# Shaping a minibinder for MiAMP1

A tryptophan near the end of the target's chain offers a binder the broadest ring any amino acid has. The target is a MiAMP1 protein from Actinomycetes, possibly just one domain of it, and we approach it with a 93-residue helical minibinder.

Target sequence: MKKFVLTSVFTAAIVAGTAGAAYASQYVAYEGPGFTGRSVVIDRCGVSNIPFNGSYKWYGDGQSGRMYNQPNAEGVAHFTLASNRNAEQRTPVGWKSIFIVC

Starting binder: MSEKEKEAEEYAKKFGYKSIEDLISKFKNSEEYDFDFVDLIKNILFALSVIYEDDPEIQSEAEELYEMAQEVDEDTIEELEEKLKALIEKVNQ

Structure prediction before any mutation:
């Protein structure tokens, strides 16, 4: 059996200030892995190209995000980021564009 | 090797692995439930979704497990591990 070293991180992303802010869903693209380097926030409806692929955080707040491996939402959407849940990946991601559904 | 398999190999190399087989090997041989293990799971699921994008059963299962990986904890990580092993077995048949 594997040793557990996972505890609090799965819950830590949840709540800092979001209850008091009027946010739509947000995709935060990070230049480096582990949420490091420069970042951009994508929160616009429709198609946006993702300029950094080192890591990401998603804050689902009413809008879903459809993820594409090509720019301009071309090809097949491989995953949907939920409108009501957060998501993240600490390691590089292959997504080049997102369609935020409004 | 199909076009989709070549695309998935490019993603494995982007993640710092030599191949999809290398990703799967590291997943099977891991000694710890840590963030690196969860990252392996996510990377394998991404690669599978690319290879099997025309198979709606595999696509749906890969997406489900990716969502599960986003909220995995001490109570659910073993289930996630077992489901991914089963998915890998299924696609190898």
């Amino acid at each position: 059996m594997k040793k557990f070293v996972l505890t609090s991180v799965f819950t830590a992303a949840i709540v800092a200030g979001t209850a008091g802010a009027a946010y739509a869903s947000q995709y935060v693209a990070y230049e480096g892995p582990g949420f490091t380097g420069r970042s951009v926030v994508i929160d616009r409806c429709g198609v946006s190209n993702i300029p950094f692929n080192g890591s990401y955080k998603w804050y689902g707040d009413g809008q879903s995000g459809r993820m594409y491996n090509q720019p301009n939402a071309e090809g097949v959407a491989h995953f949907t980021l939920a409108s009501n849940r957060n998501a993240e990946q600490r390691t590089p991601v292959g997504w080049k564009s997102i369609f935020i559904v409004c | 090797m199909s076009e989709k398999e070549k695309e998935a190999e490019e993603y494995a190399k982007k993640f710092g692995y030599k191949s999809i087989e290398d990703l799967i090997s590291k997943f099977k041989n891991s000694e710890e439930y840590d963030f690196d293990f969860v990252d392996l799971i996510k990377n394998i699921l991404f690669a599978l979704s690319v290879i099997y994008e025309d198979d709606p059963e595999i696509q749906s299962e890969a997406e489900e497990l990716y969502e599960m990986a986003q909220e995995v904890d001490e109570d659910t990580i073993e289930e996630l591990e077992e489901k991914l092993k089963a998915l890998i077995e299924k696609v190898n048949q």

Every structure and outcome here comes from computation, and no affinity is measured. Mutations are always in the binder, and each variant is built on the running best and compared with it.

## Tyr33Glu/Asp39Glu

Problem: Loop residue Tyr33 lies against target Lys2 and Phe4, with backbone hydrogen bonds to Lys3 and Val5. Asp39, in helix 3, touches target Thr91 and forms a salt bridge with Arg90. Does Tyr33Glu/Asp39Glu sacrifice predicted binding strength?

Solution: Yes, a great deal, and no reliable pose emerges. Losing the ring or lengthening the acid could be responsible.

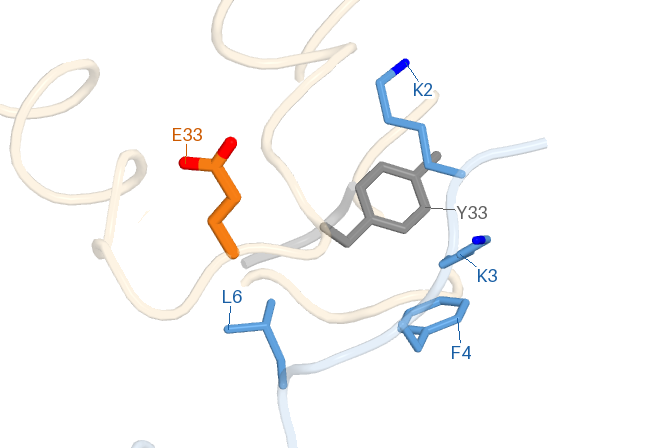
Tyr33Glu, overlaid on the earlier pose, near target Lys2, Lys3 and Phe4, with the old side chain gray, the new one orange and target residues blue. Each close-up shows one of several predicted models, with close polar atoms joined by dashes; only those that persist from model to model count as bonds in the text.

## Ser30Tyr/Glu63Lys

Problem: Loop residue Ser30 hydrogen-bonds through its backbone to target Lys2. Glu63, in helix 4, touches target Phe79 and bonds to the Thr80 backbone. With Ser30Tyr/Glu63Lys, is the binder predicted to become less sticky?

Solution: Yes, far less, and its placement becomes uncertain. One possible reason is that lysine cannot accept a backbone hydrogen bond as glutamate can.

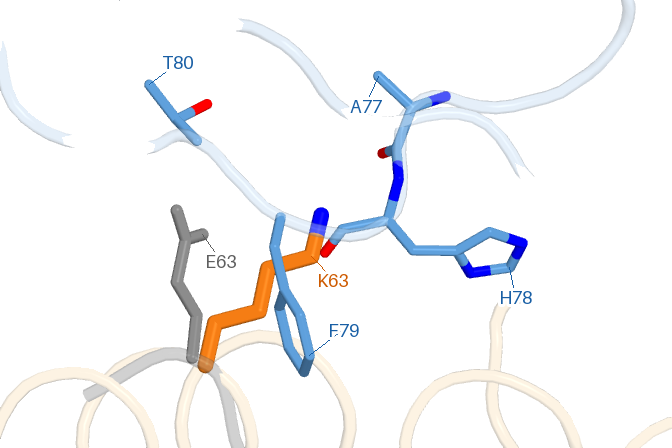
Glu63Lys, overlaid on the earlier pose, near target Phe79 and Thr80.

## Phe35Glu/Ala47Val

Problem: In helix 3, Phe35 rests against target Leu6, Val9 and Phe10, while Ala47 has no steady partner. After Phe35Glu/Ala47Val, does predicted binding go down?

Solution: No, it goes up, and this becomes the running best. Glu35 forms a salt bridge with target Arg90, though binder Glu53 loses touch with target His78. The charge pair probably helps, but Val47, still without steady target contact, may contribute indirectly.

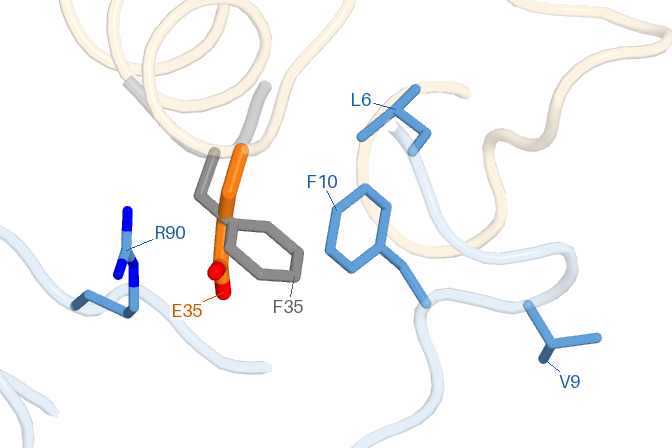
Phe35Glu with target Leu6, Val9, Phe10 and Arg90.

## Glu35Tyr/Asn43Gly

Problem: Glu35 pairs with target Arg90, and Asn43, along the same helix, hydrogen-bonds to target Thr91. With Glu35Tyr/Asn43Gly, does the modelled binder hold on any differently?

Solution: Yes, it loses much of its hold and has no dependable pose. Neither replacement can keep the original interaction, and glycine may also loosen the helix.

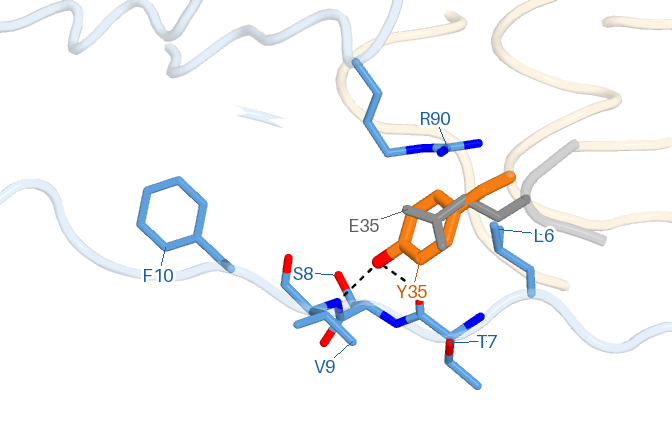
Glu35Tyr with target Leu6, Phe10 and Arg90.

## Tyr66Phe/Glu74Asp

Problem: Tyr66, in helix 4, nestles against target Phe79 and Trp95 and hydrogen-bonds to Tyr56 and Gln89. Loop residue Glu74 touches target Phe4. What does Tyr66Phe/Glu74Asp do to predicted binding?

Solution: It weakens it. Phe66 keeps the aromatic contacts and adds target Leu81, while Asp74 keeps Phe4 and bonds to the target's Leu6 backbone. The likely cost is the missing hydroxyl and its hydrogen bonds.

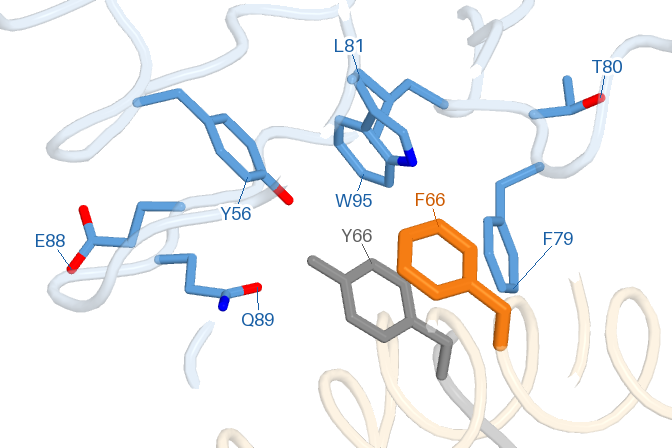
Tyr66Phe with target Tyr56, Phe79, Gln89 and Trp95.

## Glu74Lys

Problem: Glu74 still lies against target Phe4. Does reversing its charge with Glu74Lys sacrifice predicted strength?

Solution: No, strength is about preserved, and the running best stays. Lysine also touches Phe4, suggesting that the side chain's carbon stem matters more here than its charge.

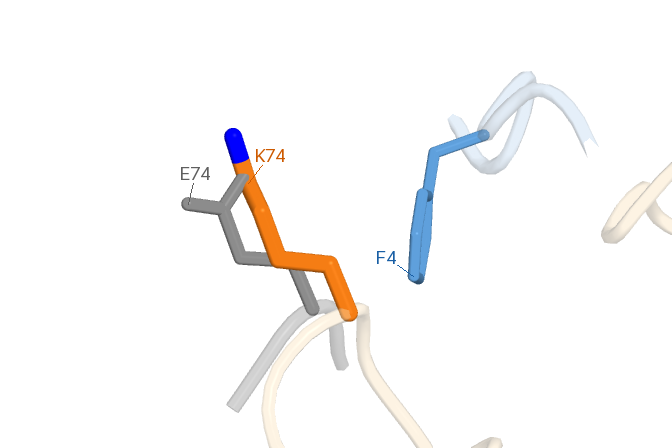
Glu74Lys beside target Phe4.

## Gln59Met/Glu63Asn

Problem: In helix 4, Gln59 grazes target Ala77 and His78, and Glu63 now contacts only target Phe79. With Gln59Met/Glu63Asn, is the binder predicted to become less sticky?

Solution: No, it becomes stickier, and we carry both mutations forward. Met59 settles against target His78, while Asn63 keeps Phe79 and restores the bond to the Thr80 backbone. Binder Glu53 also regains His78. A flexible nonpolar chain and a short amide plausibly suit this strand's rings and exposed backbone.

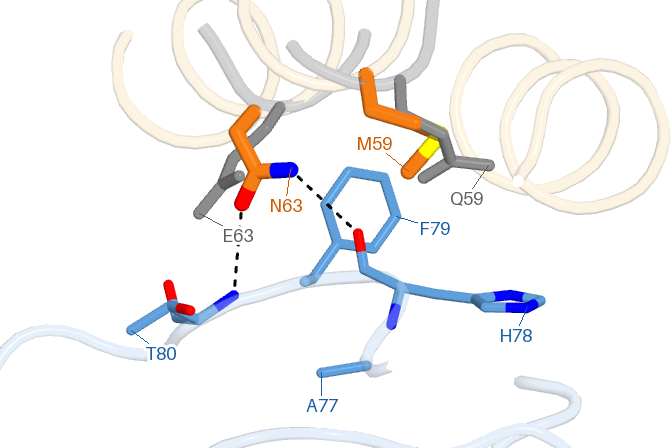
Gln59Met and Glu63Asn with target His78, Phe79 and Thr80.

## Lys42Gln/Val72Ala

Problem: Lys42, in helix 3, lies along target Gln89 and hydrogen-bonds to the Glu88 backbone. Loop residue Val72 brushes target Leu6. After Lys42Gln/Val72Ala, does predicted binding go down?

Solution: Yes, sharply. Gln42 keeps Gln89 but loses the backbone bond, perhaps for lack of reach. Ala72 only skims target Phe10, and binder Glu35 loses contact with target Leu6, so either mutation may matter.

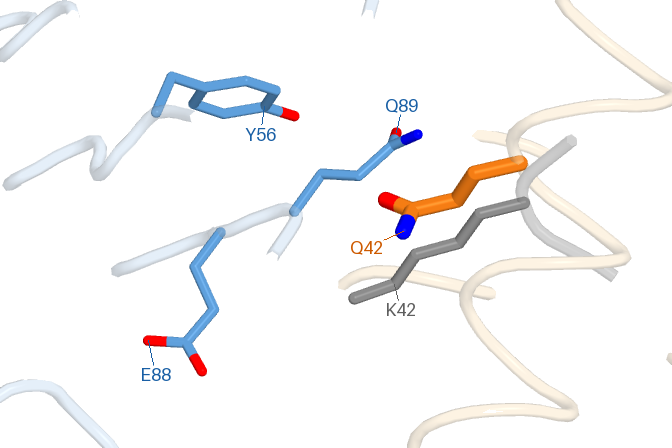
Lys42Gln with target Glu88 and Gln89.

## Tyr33Phe/Asp73Tyr

Problem: Tyr33 meets target Lys2 and Phe4, with backbone bonds to Lys3, Val5 and now Leu6. Loop residue Asp73 grazes target Phe4. With Tyr33Phe/Asp73Tyr, does the modelled hold change?

Solution: Yes, it weakens. Both new residues keep their predecessors' contacts, so the contacts do not explain the loss.

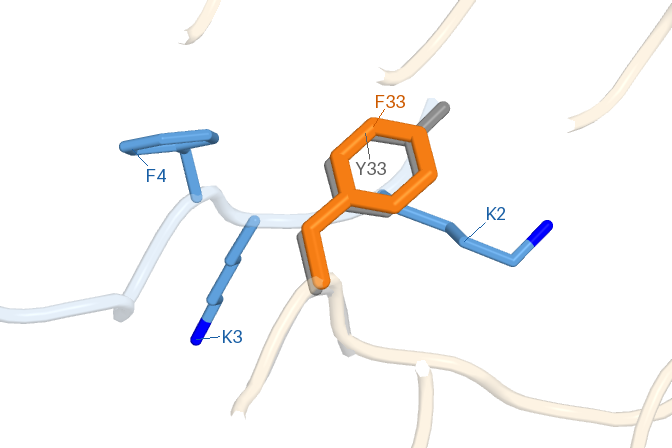
Tyr33Phe with target Lys2, Lys3 and Phe4.

## Glu53Gln/Tyr66Arg

Problem: Loop residue Glu53 touches target Val76 and hydrogen-bonds to His78. Tyr66 sits among target Tyr56, Phe79, Gln89 and Trp95. What does Glu53Gln/Tyr66Arg do to predicted binding?

Solution: It weakens it greatly, leaving no trustworthy pose. A flexible, charged arginine probably fills this aromatic pocket poorly, and neutralizing Glu53 may cost something too.

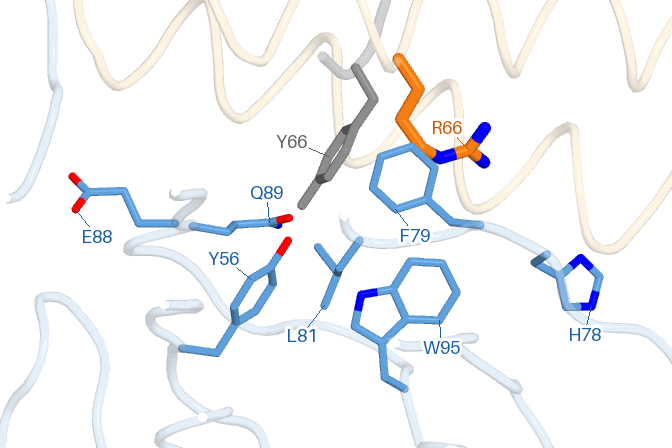
Tyr66Arg with target Tyr56, Phe79, Gln89 and Trp95.

## Glu53Thr

Problem: Glu53 reaches target Val76 and His78. Does Glu53Thr alone sacrifice predicted strength?

Solution: Yes, heavily. Thr53 still hydrogen-bonds to His78 but no longer nestles against it or Val76. Farther away, binder Asn43 and Gln70 lose their bonds to target Thr91 and Glu88. Glutamate's length or charge may help seat the whole binder.

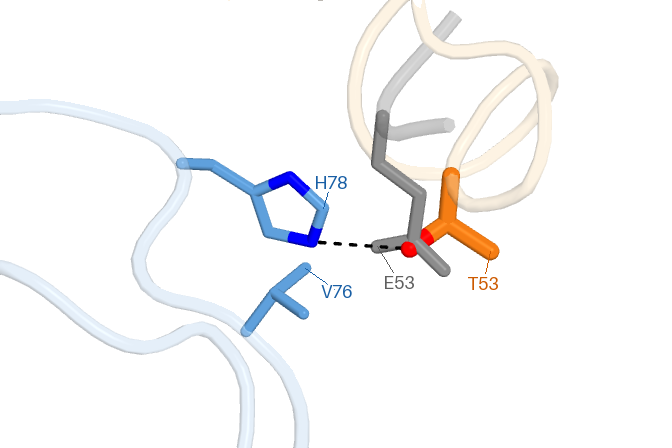
Glu53Thr with target Val76 and His78.

## Glu53His/Met59Glu

Problem: Glu53 and Met59 both touch target His78, with Glu53 supplying a hydrogen bond. With Glu53His/Met59Glu, is the binder predicted to become less sticky?

Solution: Yes, much less. His53 touches target Val76 and His78 without that bond, Glu59 makes only glancing contact, and binder Ser49 loses target Phe79. A poorer fit around His78 is the likely cause.

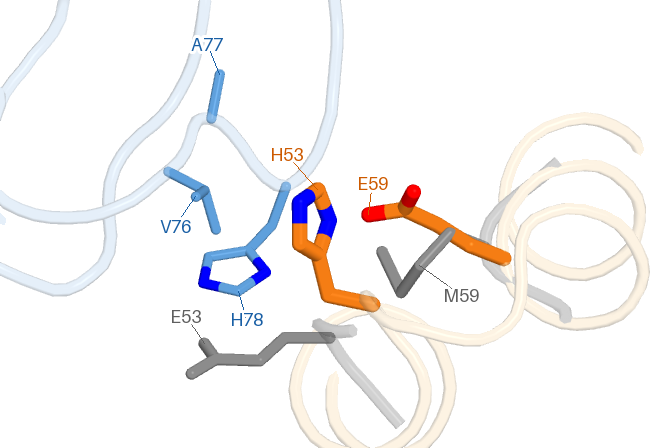
Glu53His and Met59Glu with target Val76, Ala77 and His78.

## Glu53Tyr/Asp73Met

Problem: Glu53 engages target Val76 and His78, while Asp73 skims target Phe4. After Glu53Tyr/Asp73Met, does predicted binding go down?

Solution: Yes, steeply. Tyr53 only brushes its neighbors and makes no hydrogen bond, and Met73 stays marginal. Extra bulk apparently cannot replace the acid, although position 73 may share the blame.

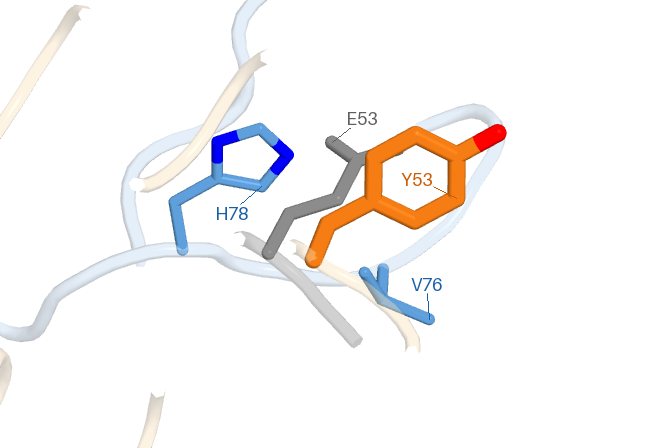
Glu53Tyr with target Val76 and His78.

## Glu67Asn/Asp73Glu

Problem: Glu67, in helix 4, now just grazes target Thr80, as Asp73 does target Phe4. With Glu67Asn/Asp73Glu, does the modelled hold change?

Solution: Yes, much of it is lost. Both contacts remain faint, and binder Asp39 sits less snugly against target Arg90. These small shifts do not explain so large a drop.

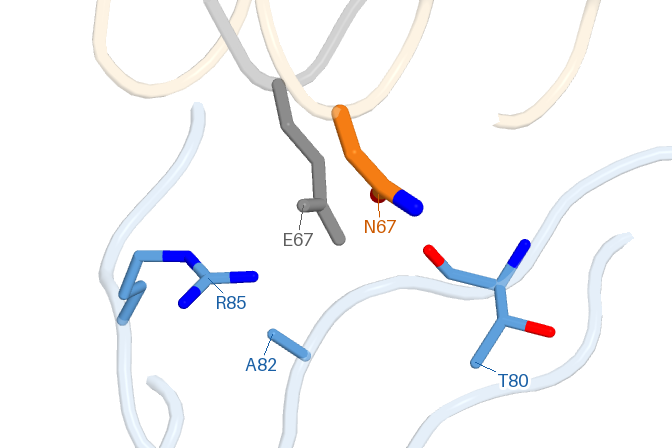
Glu67Asn with target Thr80, Ala82 and Arg85.

## Phe15Met

Problem: Phe15, in helix 1, rests against target Pro92. What does Phe15Met do to predicted binding?

Solution: It strengthens it, giving a new running best. Met15 only lightly touches target Gln89 and Pro92, and binder Lys85 no longer sits near the like-charged target Lys2. The slimmer side chain may let the binder settle more comfortably.

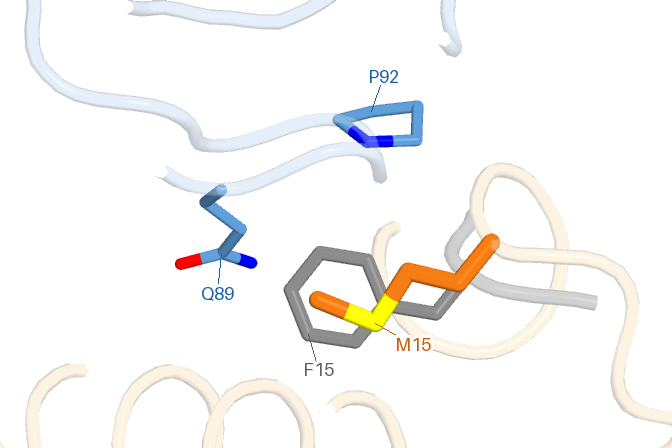
Phe15Met with target Gln89 and Pro92.

## Ile77Val

Problem: Ile77, in helix 5, leans on target Phe4. Does Ile77Val sacrifice predicted strength?

Solution: No, strength is essentially preserved, and we keep isoleucine. Valine still reaches Phe4, so the extra carbon seems dispensable.

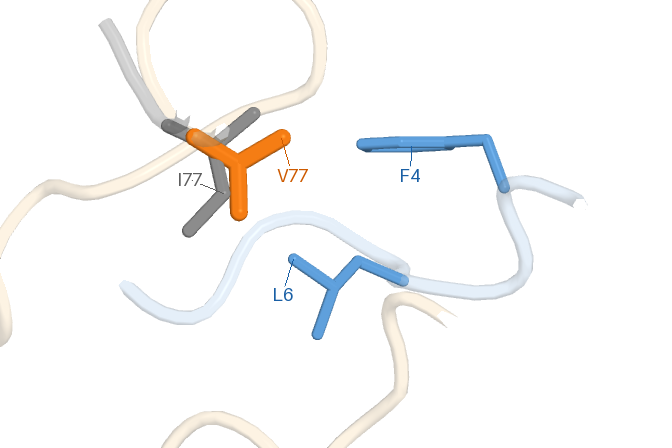
Ile77Val with target Phe4 and Leu6.

## Tyr11Gln/Asn43Asp

Problem: Tyr11, in helix 1, lies against target Gly94, and Asn43 now hydrogen-bonds to target Gln89 and Thr91. With Tyr11Gln/Asn43Asp, is the binder predicted to become less sticky?

Solution: No, it becomes stickier, and we keep both. Gln11 bonds to the target's Pro92 backbone, Asp43 keeps its bonds and fits closer to Thr91, and binder Glu7 gains a bond to target Asn69. Better polar pairing probably helps, though neither mutation can be credited alone.

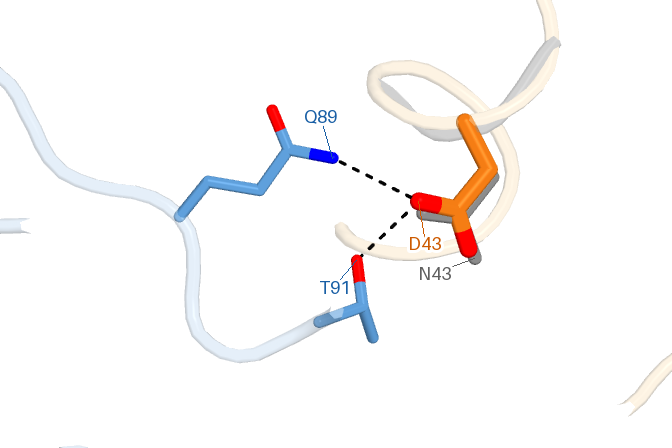
Asn43Asp with target Gln89 and Thr91.

## What this target wants

The overall best design carries Tyr11Gln/Phe15Met/Phe35Glu/Asn43Asp/Ala47Val/Gln59Met/Glu63Asn. Its modelled interface is confident, and it is predicted to bind far better than the start.

Final binder: MSEKEKEAEEQAKKMGYKSIEDLISKFKNSEEYDEDFVDLIKDILFVLSVIYEDDPEIMSEANELYEMAQEVDEDTIEELEEKLKALIEKVNQ

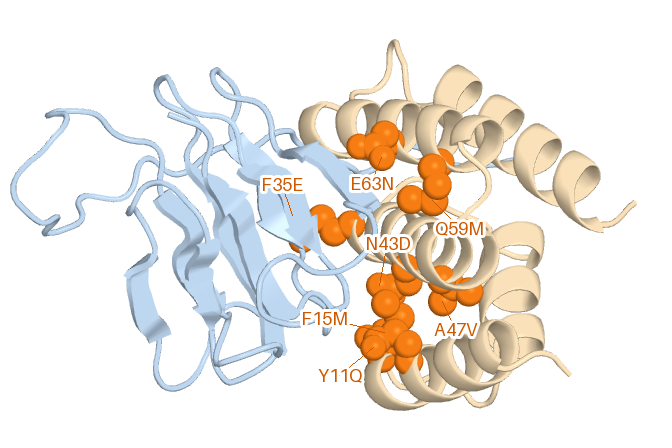
The final complex, with the target pale blue, the binder pale orange and side chains that differ from the start as orange spheres.

At the center, the predictions favor binder Tyr66, with its ring against target Phe79 and Trp95 and its hydroxyl reaching Tyr56 and Gln89. Binder Phe46 also meets Trp95, though it is never varied.

Along helix 3, they favor acids at 35, 36 and 39 facing target Arg90, a long lysine at 42 for the Glu88 backbone, and aspartate at 43 for Gln89 and Thr91. Around target His78 to Thr80, they favor binder Glu53, Met59 and Asn63. Near target Pro92, the slimmer Gln11 and Met15 are preferred to rings. Binder Tyr33 holds the start of the target chain, where positions 74 and 77 tolerate some change beside target Phe4.

The predictions argue most directly against replacing Glu53. Paired mutations also counsel against removing Tyr66's hydroxyl, shortening Lys42 or altering Tyr33. Even faint contacts deserve caution, since every variant that changes Asp73 fares worse, although none changes it alone.